# Nanobody replacements against a PbsX-like transcriptional regulator

The target was a PbsX-like transcriptional regulator from Alcanivoracaceae.

Target sequence: MKNPKQLIGQRISLLRRARHLTQNDLAEGVGVDSRHISRLETGKYFPSLDTLVTMSKVLGVELQEFFLFPSVETESEMREALVAIAEEAPEPVLREILSFARNQLAQRRGAD

Starting nanobody sequence, numbered sequentially: EVKLVESGGGLVQPGGSLRLSCAASGGNFRVYLMGWYRQTPGKQRDLVADIWANGEANYGDSVKGRFTISRDNTKNTVYLQMNSLKPEDTAVYYCARRSGLLGGPGVEGVDYWGQGTQVTVSS

Predicted complex (target, then binder):
């Protein structure tokens, strides 16, 4: 089973960054110190429901957004999903996917 | 440091209207829970209205339907539109930045206060 503390923390981080807020910005809006936000985002603690409700009002999201966890897929599942996408995607989408993937792989080889 | 400066107070007849403004400087205004409080002599400051960063507003019972709080993040300003004013609305009005997690309308959750602006409703 995936660690729920880490899943919720990852959602908090994603939603905060999407609004271009630092951890300190979010902490100021919520009324906690920035170390508390850091600990929540790294999965040290569960946020209270009061904290999540307050965060939703600071971030402008519905409370349920904190629970929309992405699938944590195994490598095999990710490979299967990519094949399915390739089989169904329209040609313009395939071109965009290939361009992105090739660029990422080239950058990783350069970084090694 | 956060600074809050109120304006727009004055003398008005019953049934009249006023618009209060609170200009904020310092800090990141767009994440703040902002509030207006009012105080009559010898009493504690009472929450009139507050507004979250997402625009959600709450009002004290005595002002619901008559007052509207709003915010303009481009001007770092929060407003209080006061309509259908009554003599009981006479008070000093304070702009405040509140902590979100302290909850409740009490003054314990206020981090910063303005200096206040007088509103007087009389014939």
């Amino acid at each position: 089973m995936k660690n729920p503390k880490q899943l919720i923390g990852q959602r908090i981080s994603l939603l905060r960054r999407a609004r271009h807020l630092t951890q300190n910005d979010l902490a100021e809006g919520v009324g906690v110190d920035s170390r508390h936000i850091s600990r929540l985002e790294t999965g040290k603690y569960f946020p209270s429901l009061d904290t999540l409700v307050t965060m939703s009002k600071v971030l402008g999201v519905e409370l349920q957004e904190f629970f929309l966890f992405p699938s944590v897929e195994t490598e095999s599942e990710m490979r299967e999903a990519l094949v399915a996408i390739a089989e169904e995607a329209p040609e313009p989408v395939l071109r965009e996917i290939l361009s992105f993937a090739r660029n990422q792989l080239a950058q990783r080889r350069g970084a090694d | 440091e956060v600074k809050l400066v109120e304006s727009g107070g004055g003398l008005v007849q019953p049934g009249g209207s006023l618009r209060l403004s609170c200009a904020a400087s310092g800090g990141n205004f767009r994440v703040y829970l902002m509030g207006w409080y009012r105080q009559t002599p010898g009493k504690q400051r009472d929450l009139v209205a507050d507004i979250w960063a997402n625009g959600e507003a709450n009002y004290g019972d005595s002002v619901k339907g008559r007052f509207t709080i709003s915010r303009d993040n481009t001007k770092n300003t929060v407003y209080l539109q006061m309509n259908s004013l009554k003599p009981e609305d006479t008070a000093v009005y304070y702009c405040a930045r509140r902590s979100g997690l302290l909850g409740g309308p009490g003054v314990e959750g206020v981090d910063y206060w303005g200096q206040g602006t007088q509103v007087t409703v009389s014939s």

All structures and binding effects here were computed, not measured.

## Trial 1

R30→N with R97→N vs. the baseline, initially the starting nanobody: much weaker predicted binding. Binder R30 had hydrogen-bonded to the backbone of target R19 and H20, while binder R97 had no lasting contact. The variant could not be placed reliably. Asparagine may have been too short to reach that backbone, but the two effects were not separated.

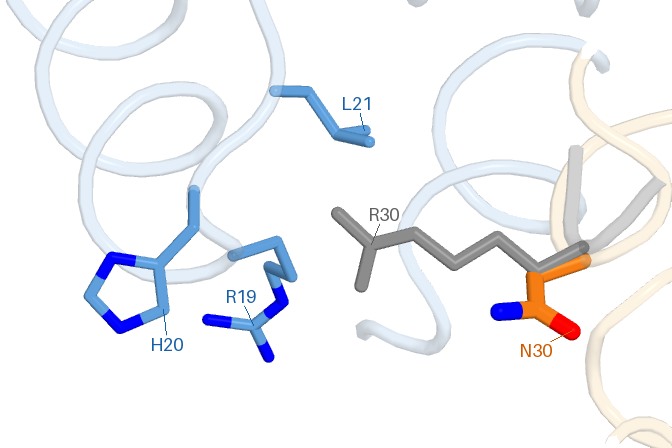
R30→N overlaid on the baseline pose, with the old side chain gray, the new one orange and target R19, H20 and L21 blue. Throughout, dashed lines are the polar contacts of just the one model drawn; the text goes by what most predictions agree on, which may be fewer bonds.

## Trial 2

As far as binding the target went, the set E56→Q, P105→Y, G106→S and E108→G was predicted to be highly detrimental. Only binder E56 had made steady contact, packing against target K57 in a salt bridge that neutral glutamine cannot form. No dependable pose emerged, and the CDR3 replacements may have shared the blame.

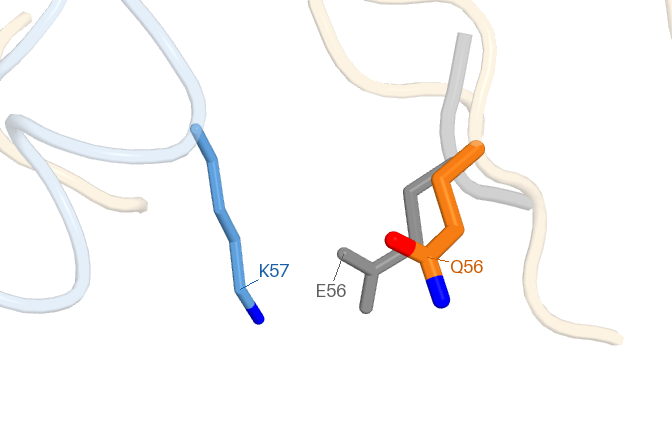
E56→Q overlaid on the baseline pose beside target K57.

## Trial 3

For binding to the target, S99→E was very harmful in the prediction. Binder S99 had only grazed target V30 and G31, yet the variant had no convincing pose. A longer, negative side chain may have been unwelcome near the backbone there and the acidic target E28.

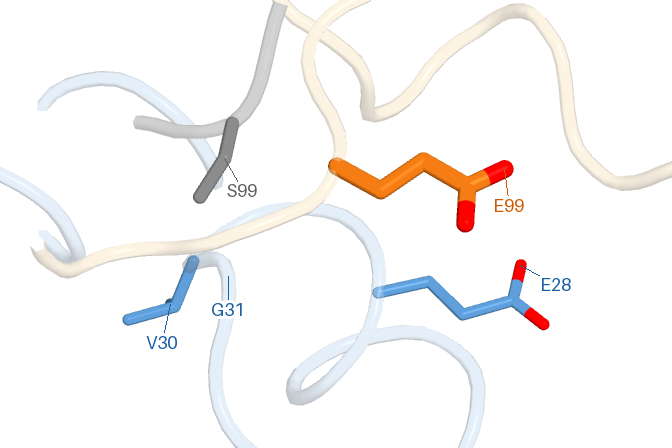
S99→E overlaid on the baseline pose near target E28, V30 and G31.

## Trial 4

For the variant with R30→W, V31→W, N54→H and R97→H, predicted affinity fell steeply from the baseline. Binder R30 had bonded to the target backbone, V31 had nestled against target L21, G29 and V58, and binder N54 had held target K57. Two bulky tryptophans plausibly crowded CDR1, though the pose was unresolved and no single cause could be assigned.

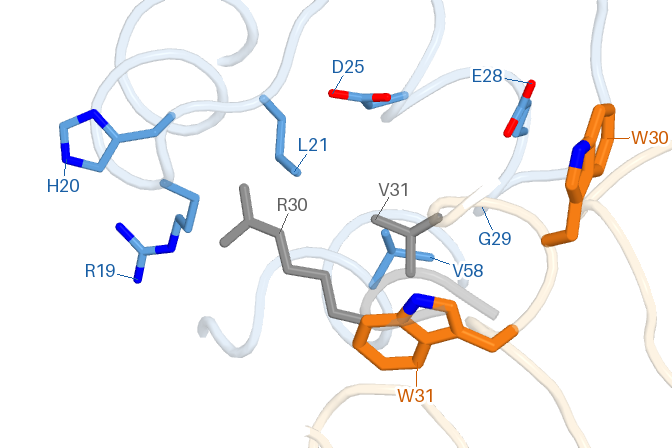
R30→W and V31→W overlaid on the baseline pose near target R19, H20, L21, G29 and V58.

## Trial 5

Computed for N54→K: much weaker binding to the target. Binder N54 had rested against target K57, their backbones joined by a hydrogen bond. The variant found no reliable placement. Lysine retains those backbone groups, so repulsion between the positive side chains was a likelier explanation.

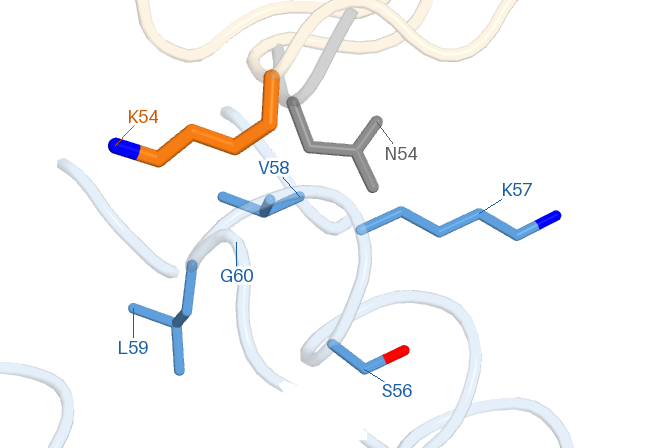
N54→K overlaid on the baseline pose beside target S56 through G60.

## Trial 6

N28→D with W52→A vs. the baseline: far weaker modelled binding. Binder N28 had hydrogen-bonded to target D25, and binder W52 had lain against target T54 and K57. The new pose was uncertain. Placing one aspartate beside another or removing a broad aromatic surface could each have been costly.

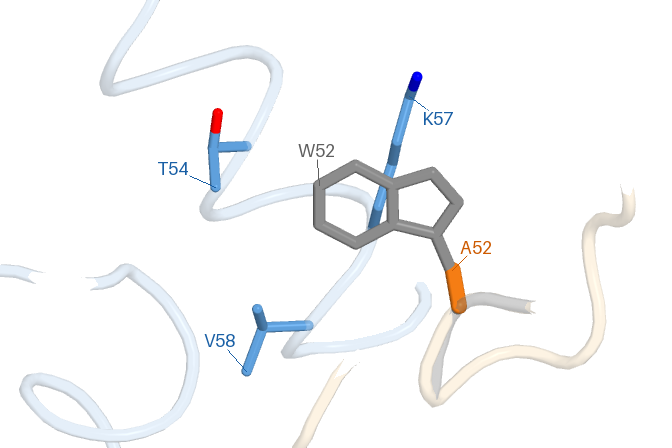
W52→A overlaid on the baseline pose near target T54, K57 and V58.

## Trial 7

As far as predicted binding went, Y32→R was roughly neutral. Tyrosine and arginine both merely brushed target E28, so the opposite charges did not yield a salt bridge. The starting nanobody remained the baseline.

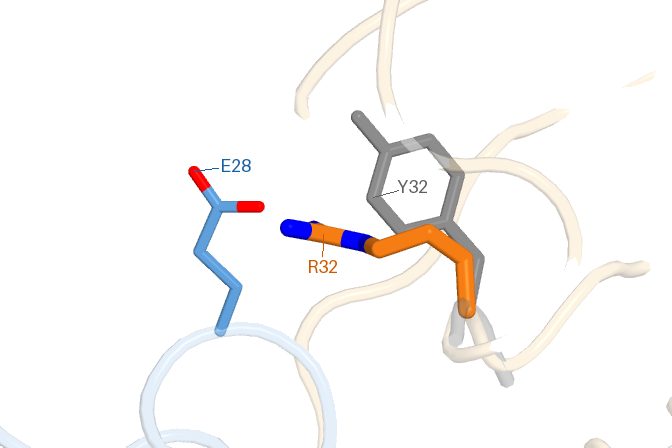
Y32→R beside target E28.

## Trial 8

For modelled binding, N28→G with Y32→I was very harmful. Glycine removed the amide that had bonded to target D25, while isoleucine replaced a ring in light contact with target E28. The variant lacked a trustworthy pose, perhaps through the missing bond or an altered CDR1 shape.

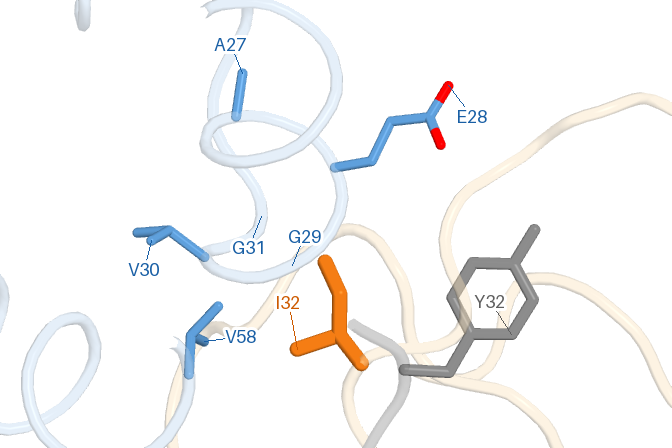
Y32→I overlaid on the baseline pose near target A27 through G31 and V58.

## Trial 9

For the R97→K variant, predicted affinity rose relative to the baseline. Binder R97 had made no persistent contact, whereas lysine hydrogen-bonded to the backbone of target E28. Both residues are positive, so the gain probably came from geometry, with the compact amino group better placed to meet a backbone carbonyl. K97 was carried into the baseline.

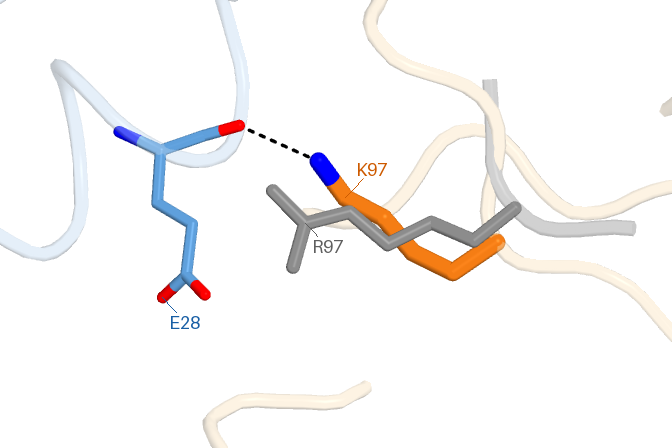
R97→K beside target E28.

## Trial 10

Computed for Y32→N, A53→P, S99→N and G103→A together: tighter binding to the target. Where serine had only skimmed the surface, binder N99 packed against target G31 and hydrogen-bonded to its backbone. Binder N32 kept the packing and hydrogen bond with target E28 that tyrosine had made in the K97 baseline. Binder P53 lay against target V58 as alanine had, and binder position 103 still had no steady partner.

Elsewhere, binder N28 gained a backbone hydrogen bond with target E28, and binder V31 added packing against target D25 and E28. The N99 amide was a plausible contributor, but it was not tested alone. All four replacements entered the baseline.

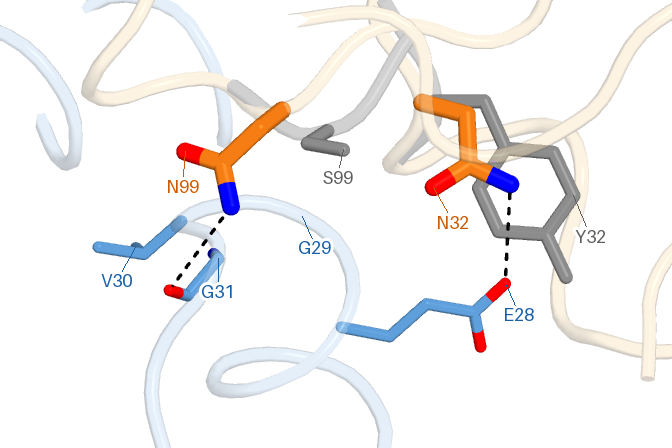
S99→N and Y32→N beside target E28 through G31.

## Trial 11

L101→W vs. the baseline: much weaker in the prediction. The backbone hydrogen bond to target V30 survived, but packing moved from target V30 and D50 to G31 and T51. Binder K97 and N99 lost their bonds to the target backbone, and binder N32 stopped packing against target E28. The larger ring apparently fitted only at its neighbours' expense.

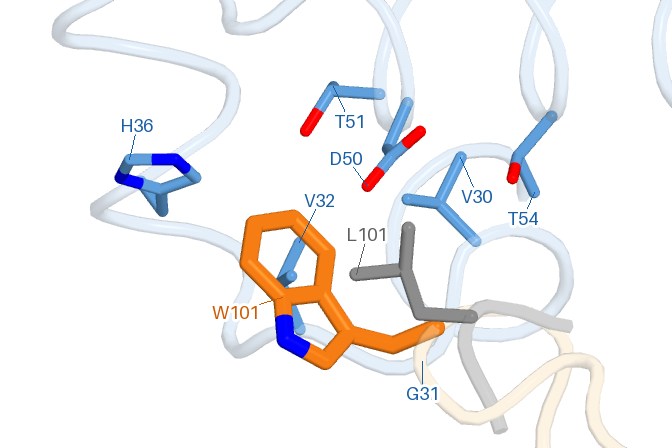
L101→W near target V30, G31, D50 and T51.

## Trial 12

As far as computed binding went, the set E56→Q, K97→R, N99→S and L101→T was strongly detrimental. Binder Q56 lost the salt bridge to target K57, S99 lost the bond to target G31, and T101 held no stable contact. Binder G100 also lost its backbone bond with target V30, and some CDR1 packing disappeared.

Binder R97 traded the backbone bond at target E28 for packing and a salt bridge, and binder W52 reached target V58. These gains evidently did not offset the losses.

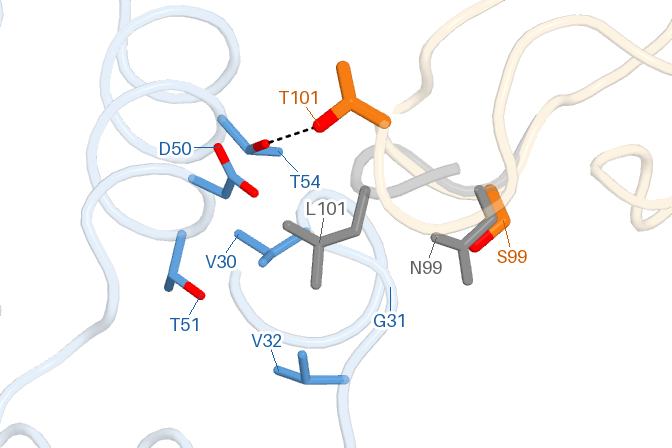
L101→T and N99→S near target V30, G31 and D50.

## Trial 13

For predicted binding, combining R30→H, N99→F, G100→I and L101→I was very harmful. The pose shifted, and all four positions lost their hydrogen bonds to the target backbone, leaving glancing contacts at most. Binder N28 and N32 lost packing too. A salt bridge from binder K97 to target E28 and packing of binder W52 against target V58 did not compensate. Extra hydrophobic bulk seemed a poor substitute for precise backbone pairing.

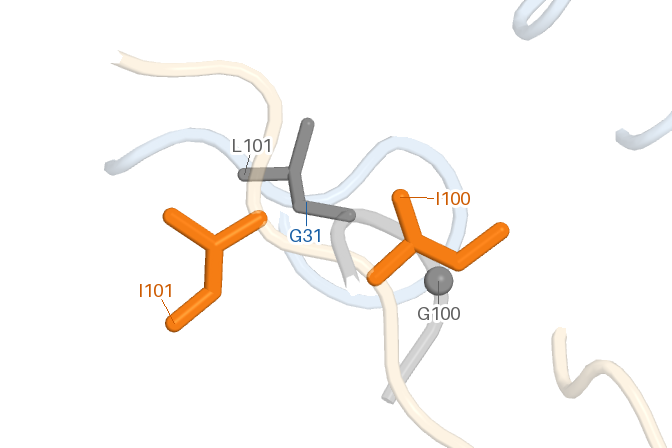
L101→I and G100→I near target G31, with the old binder overlaid on the new pose.

## Trial 14

For the variant with N32→R and L101→F, expected affinity fell far below the baseline. Binder R32 formed a salt bridge with target E28. Binder F101 kept its backbone bond but packed against target G31 instead of V30 and D50, resembling tryptophan in trial 11. Backbone-involving bonds from binder N28 and K97 to target E28 vanished, as did that from binder R30 to target H20. Either replacement could have contributed.

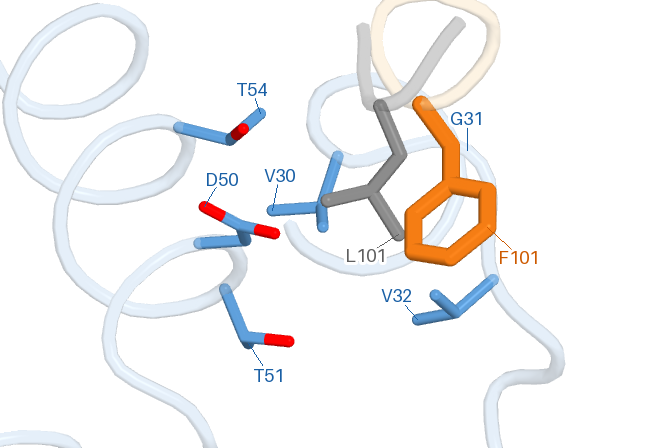
L101→F near target V30, G31 and D50.

## Trial 15

Computed for A57→T with P105→R: tighter binding to the target. Neither position touched the target consistently before or after, so the contacts did not explain the gain. Both replacements were carried into the baseline.

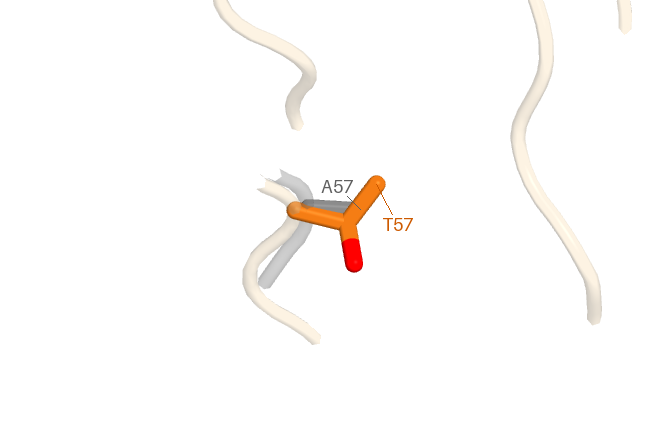
A57→T, with no target residue close enough to draw.

## Trial 16

R30→W with L101→W vs. the baseline: far weaker predicted binding. Binder W30 leaned on target L21 in place of arginine's bonds to the target backbone. Binder W101 kept its backbone bond but shifted its packing to target T51. Binder N28 lost contacts, and K97 exchanged its backbone bond at target E28 for a salt bridge. Again, a salt bridge there accompanied a loss of backbone bonds.

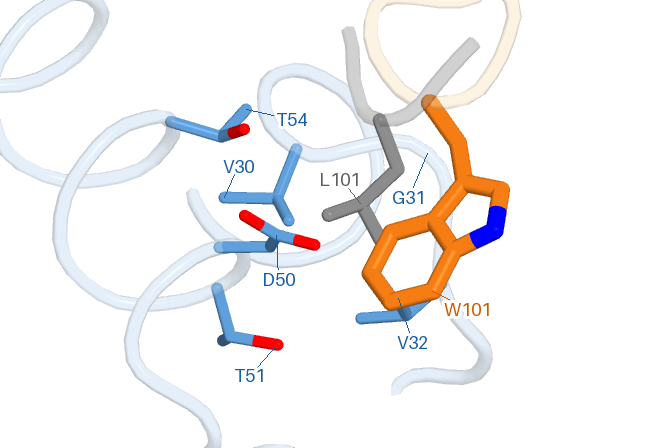
L101→W near target V30, D50 and T51.

## Trial 17

As far as modelled binding went, V31→K with N99→F was severely detrimental. Binder V31 had sat among target L21, D25, E28, G29 and V58, and binder N99 had bonded to target G31. No well-defined pose remained. Lysine may have been too long and polar for valine's niche, while phenylalanine's side chain could not supply the hydrogen bond.

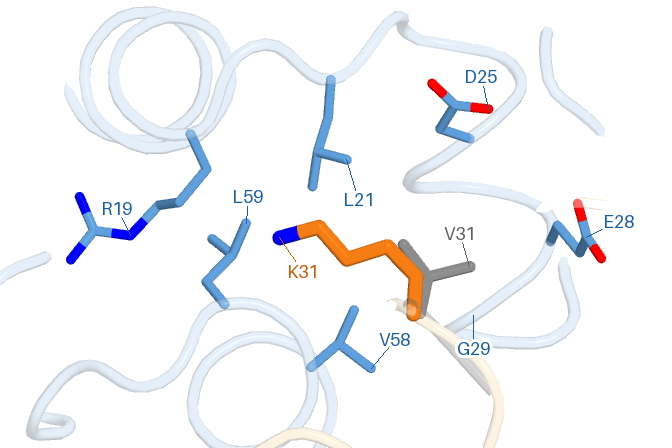
V31→K overlaid on the baseline pose near target L21, D25, E28, G29 and V58.

## Trial 18

For binding to the target, V31→L was predicted to be very harmful. Leucine still met target L21, D25 and V58, but no longer E28 or G29. Binder N28 lost its hold on target D25, and binder R30 its bond to target R19. One extra carbon with different branching seemed enough to unseat CDR1.

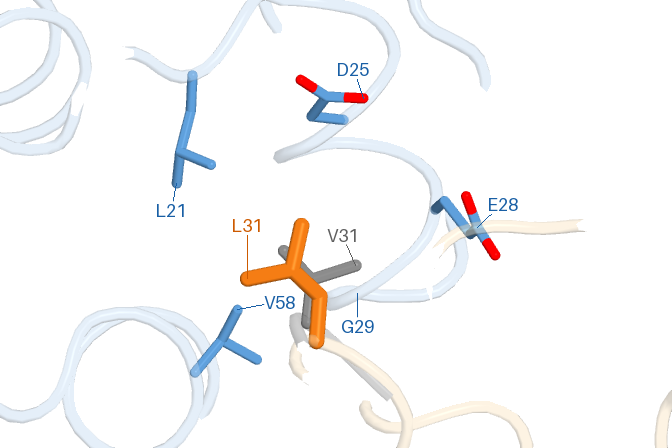
V31→L among target L21, D25, E28, G29 and V58.

## Trial 19

For the variant with N32→I, P53→L, N54→D and G100→N, computed affinity dropped sharply from the baseline. The old residues had engaged target E28, V58, K57 and V30, respectively, and the variant could not be positioned with confidence. Losing the N32 amide or glycine's backbone freedom might have mattered, but neither was isolated.

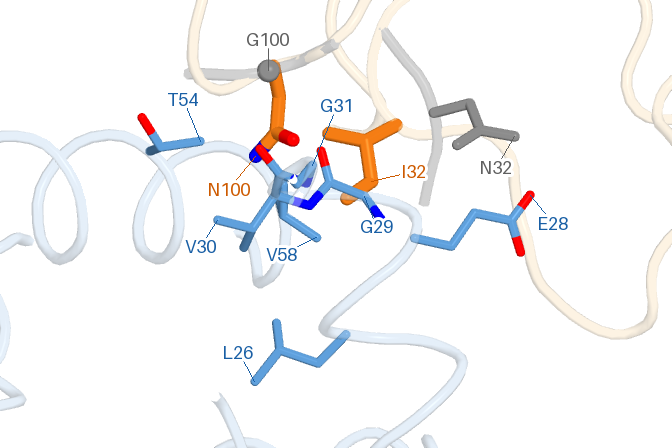
G100→N and N32→I overlaid on the baseline pose near target E28 through G31.

## The resulting design

The best design was the baseline set in trial 15, carrying Y32→N, A53→P, A57→T, R97→K, S99→N, G103→A and P105→R. It was predicted to bind far better than the start, with a confidently modelled interface.

Final sequence: EVKLVESGGGLVQPGGSLRLSCAASGGNFRVNLMGWYRQTPGKQRDLVADIWPNGETNYGDSVKGRFTISRDNTKNTVYLQMNSLKPEDTAVYYCAKRNGLLAGRGVEGVDYWGQGTQVTVSS

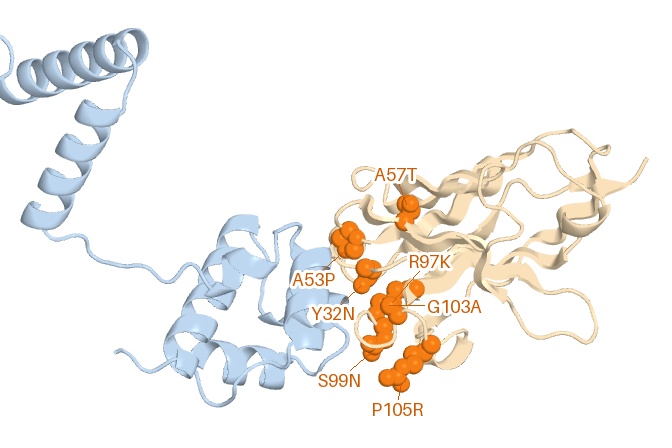
The whole final complex, with the target pale blue, the binder pale orange and side chains that differ from the start as orange spheres.

## What the predictions favored

The predictions favored a binder that hydrogen-bonded to the target's exposed backbone, especially from E28 to G31. In CDR3 this meant lysine at 97 and asparagine at 99 reaching target E28 and G31, with the backbones of binder G100 and L101 pairing with target V30. Leucine at 101 also packed against target V30 and D50.

In CDR1, the preference was for a small branched hydrophobe, valine, at 31 against target L21, G29 and V58. Polar residues flanked it: a long arginine at 30 for the backbone of target R19 and H20, and neutral amides at 28 and 32 for target D25 and E28. In CDR2, aromatic W52, compact P53, neutral N54 and acidic E56 covered target T54, K57 and V58. Many of these preferences rested on grouped replacements, with the clearest evidence at binder positions 31, 54, 97, 99 and 101.

The predictions argued against extra bulk at binder 31, aromatic rings at 101, a positive charge at 54 and a negative charge at 99. They also gave no support for trading backbone hydrogen bonds for a salt bridge to target E28.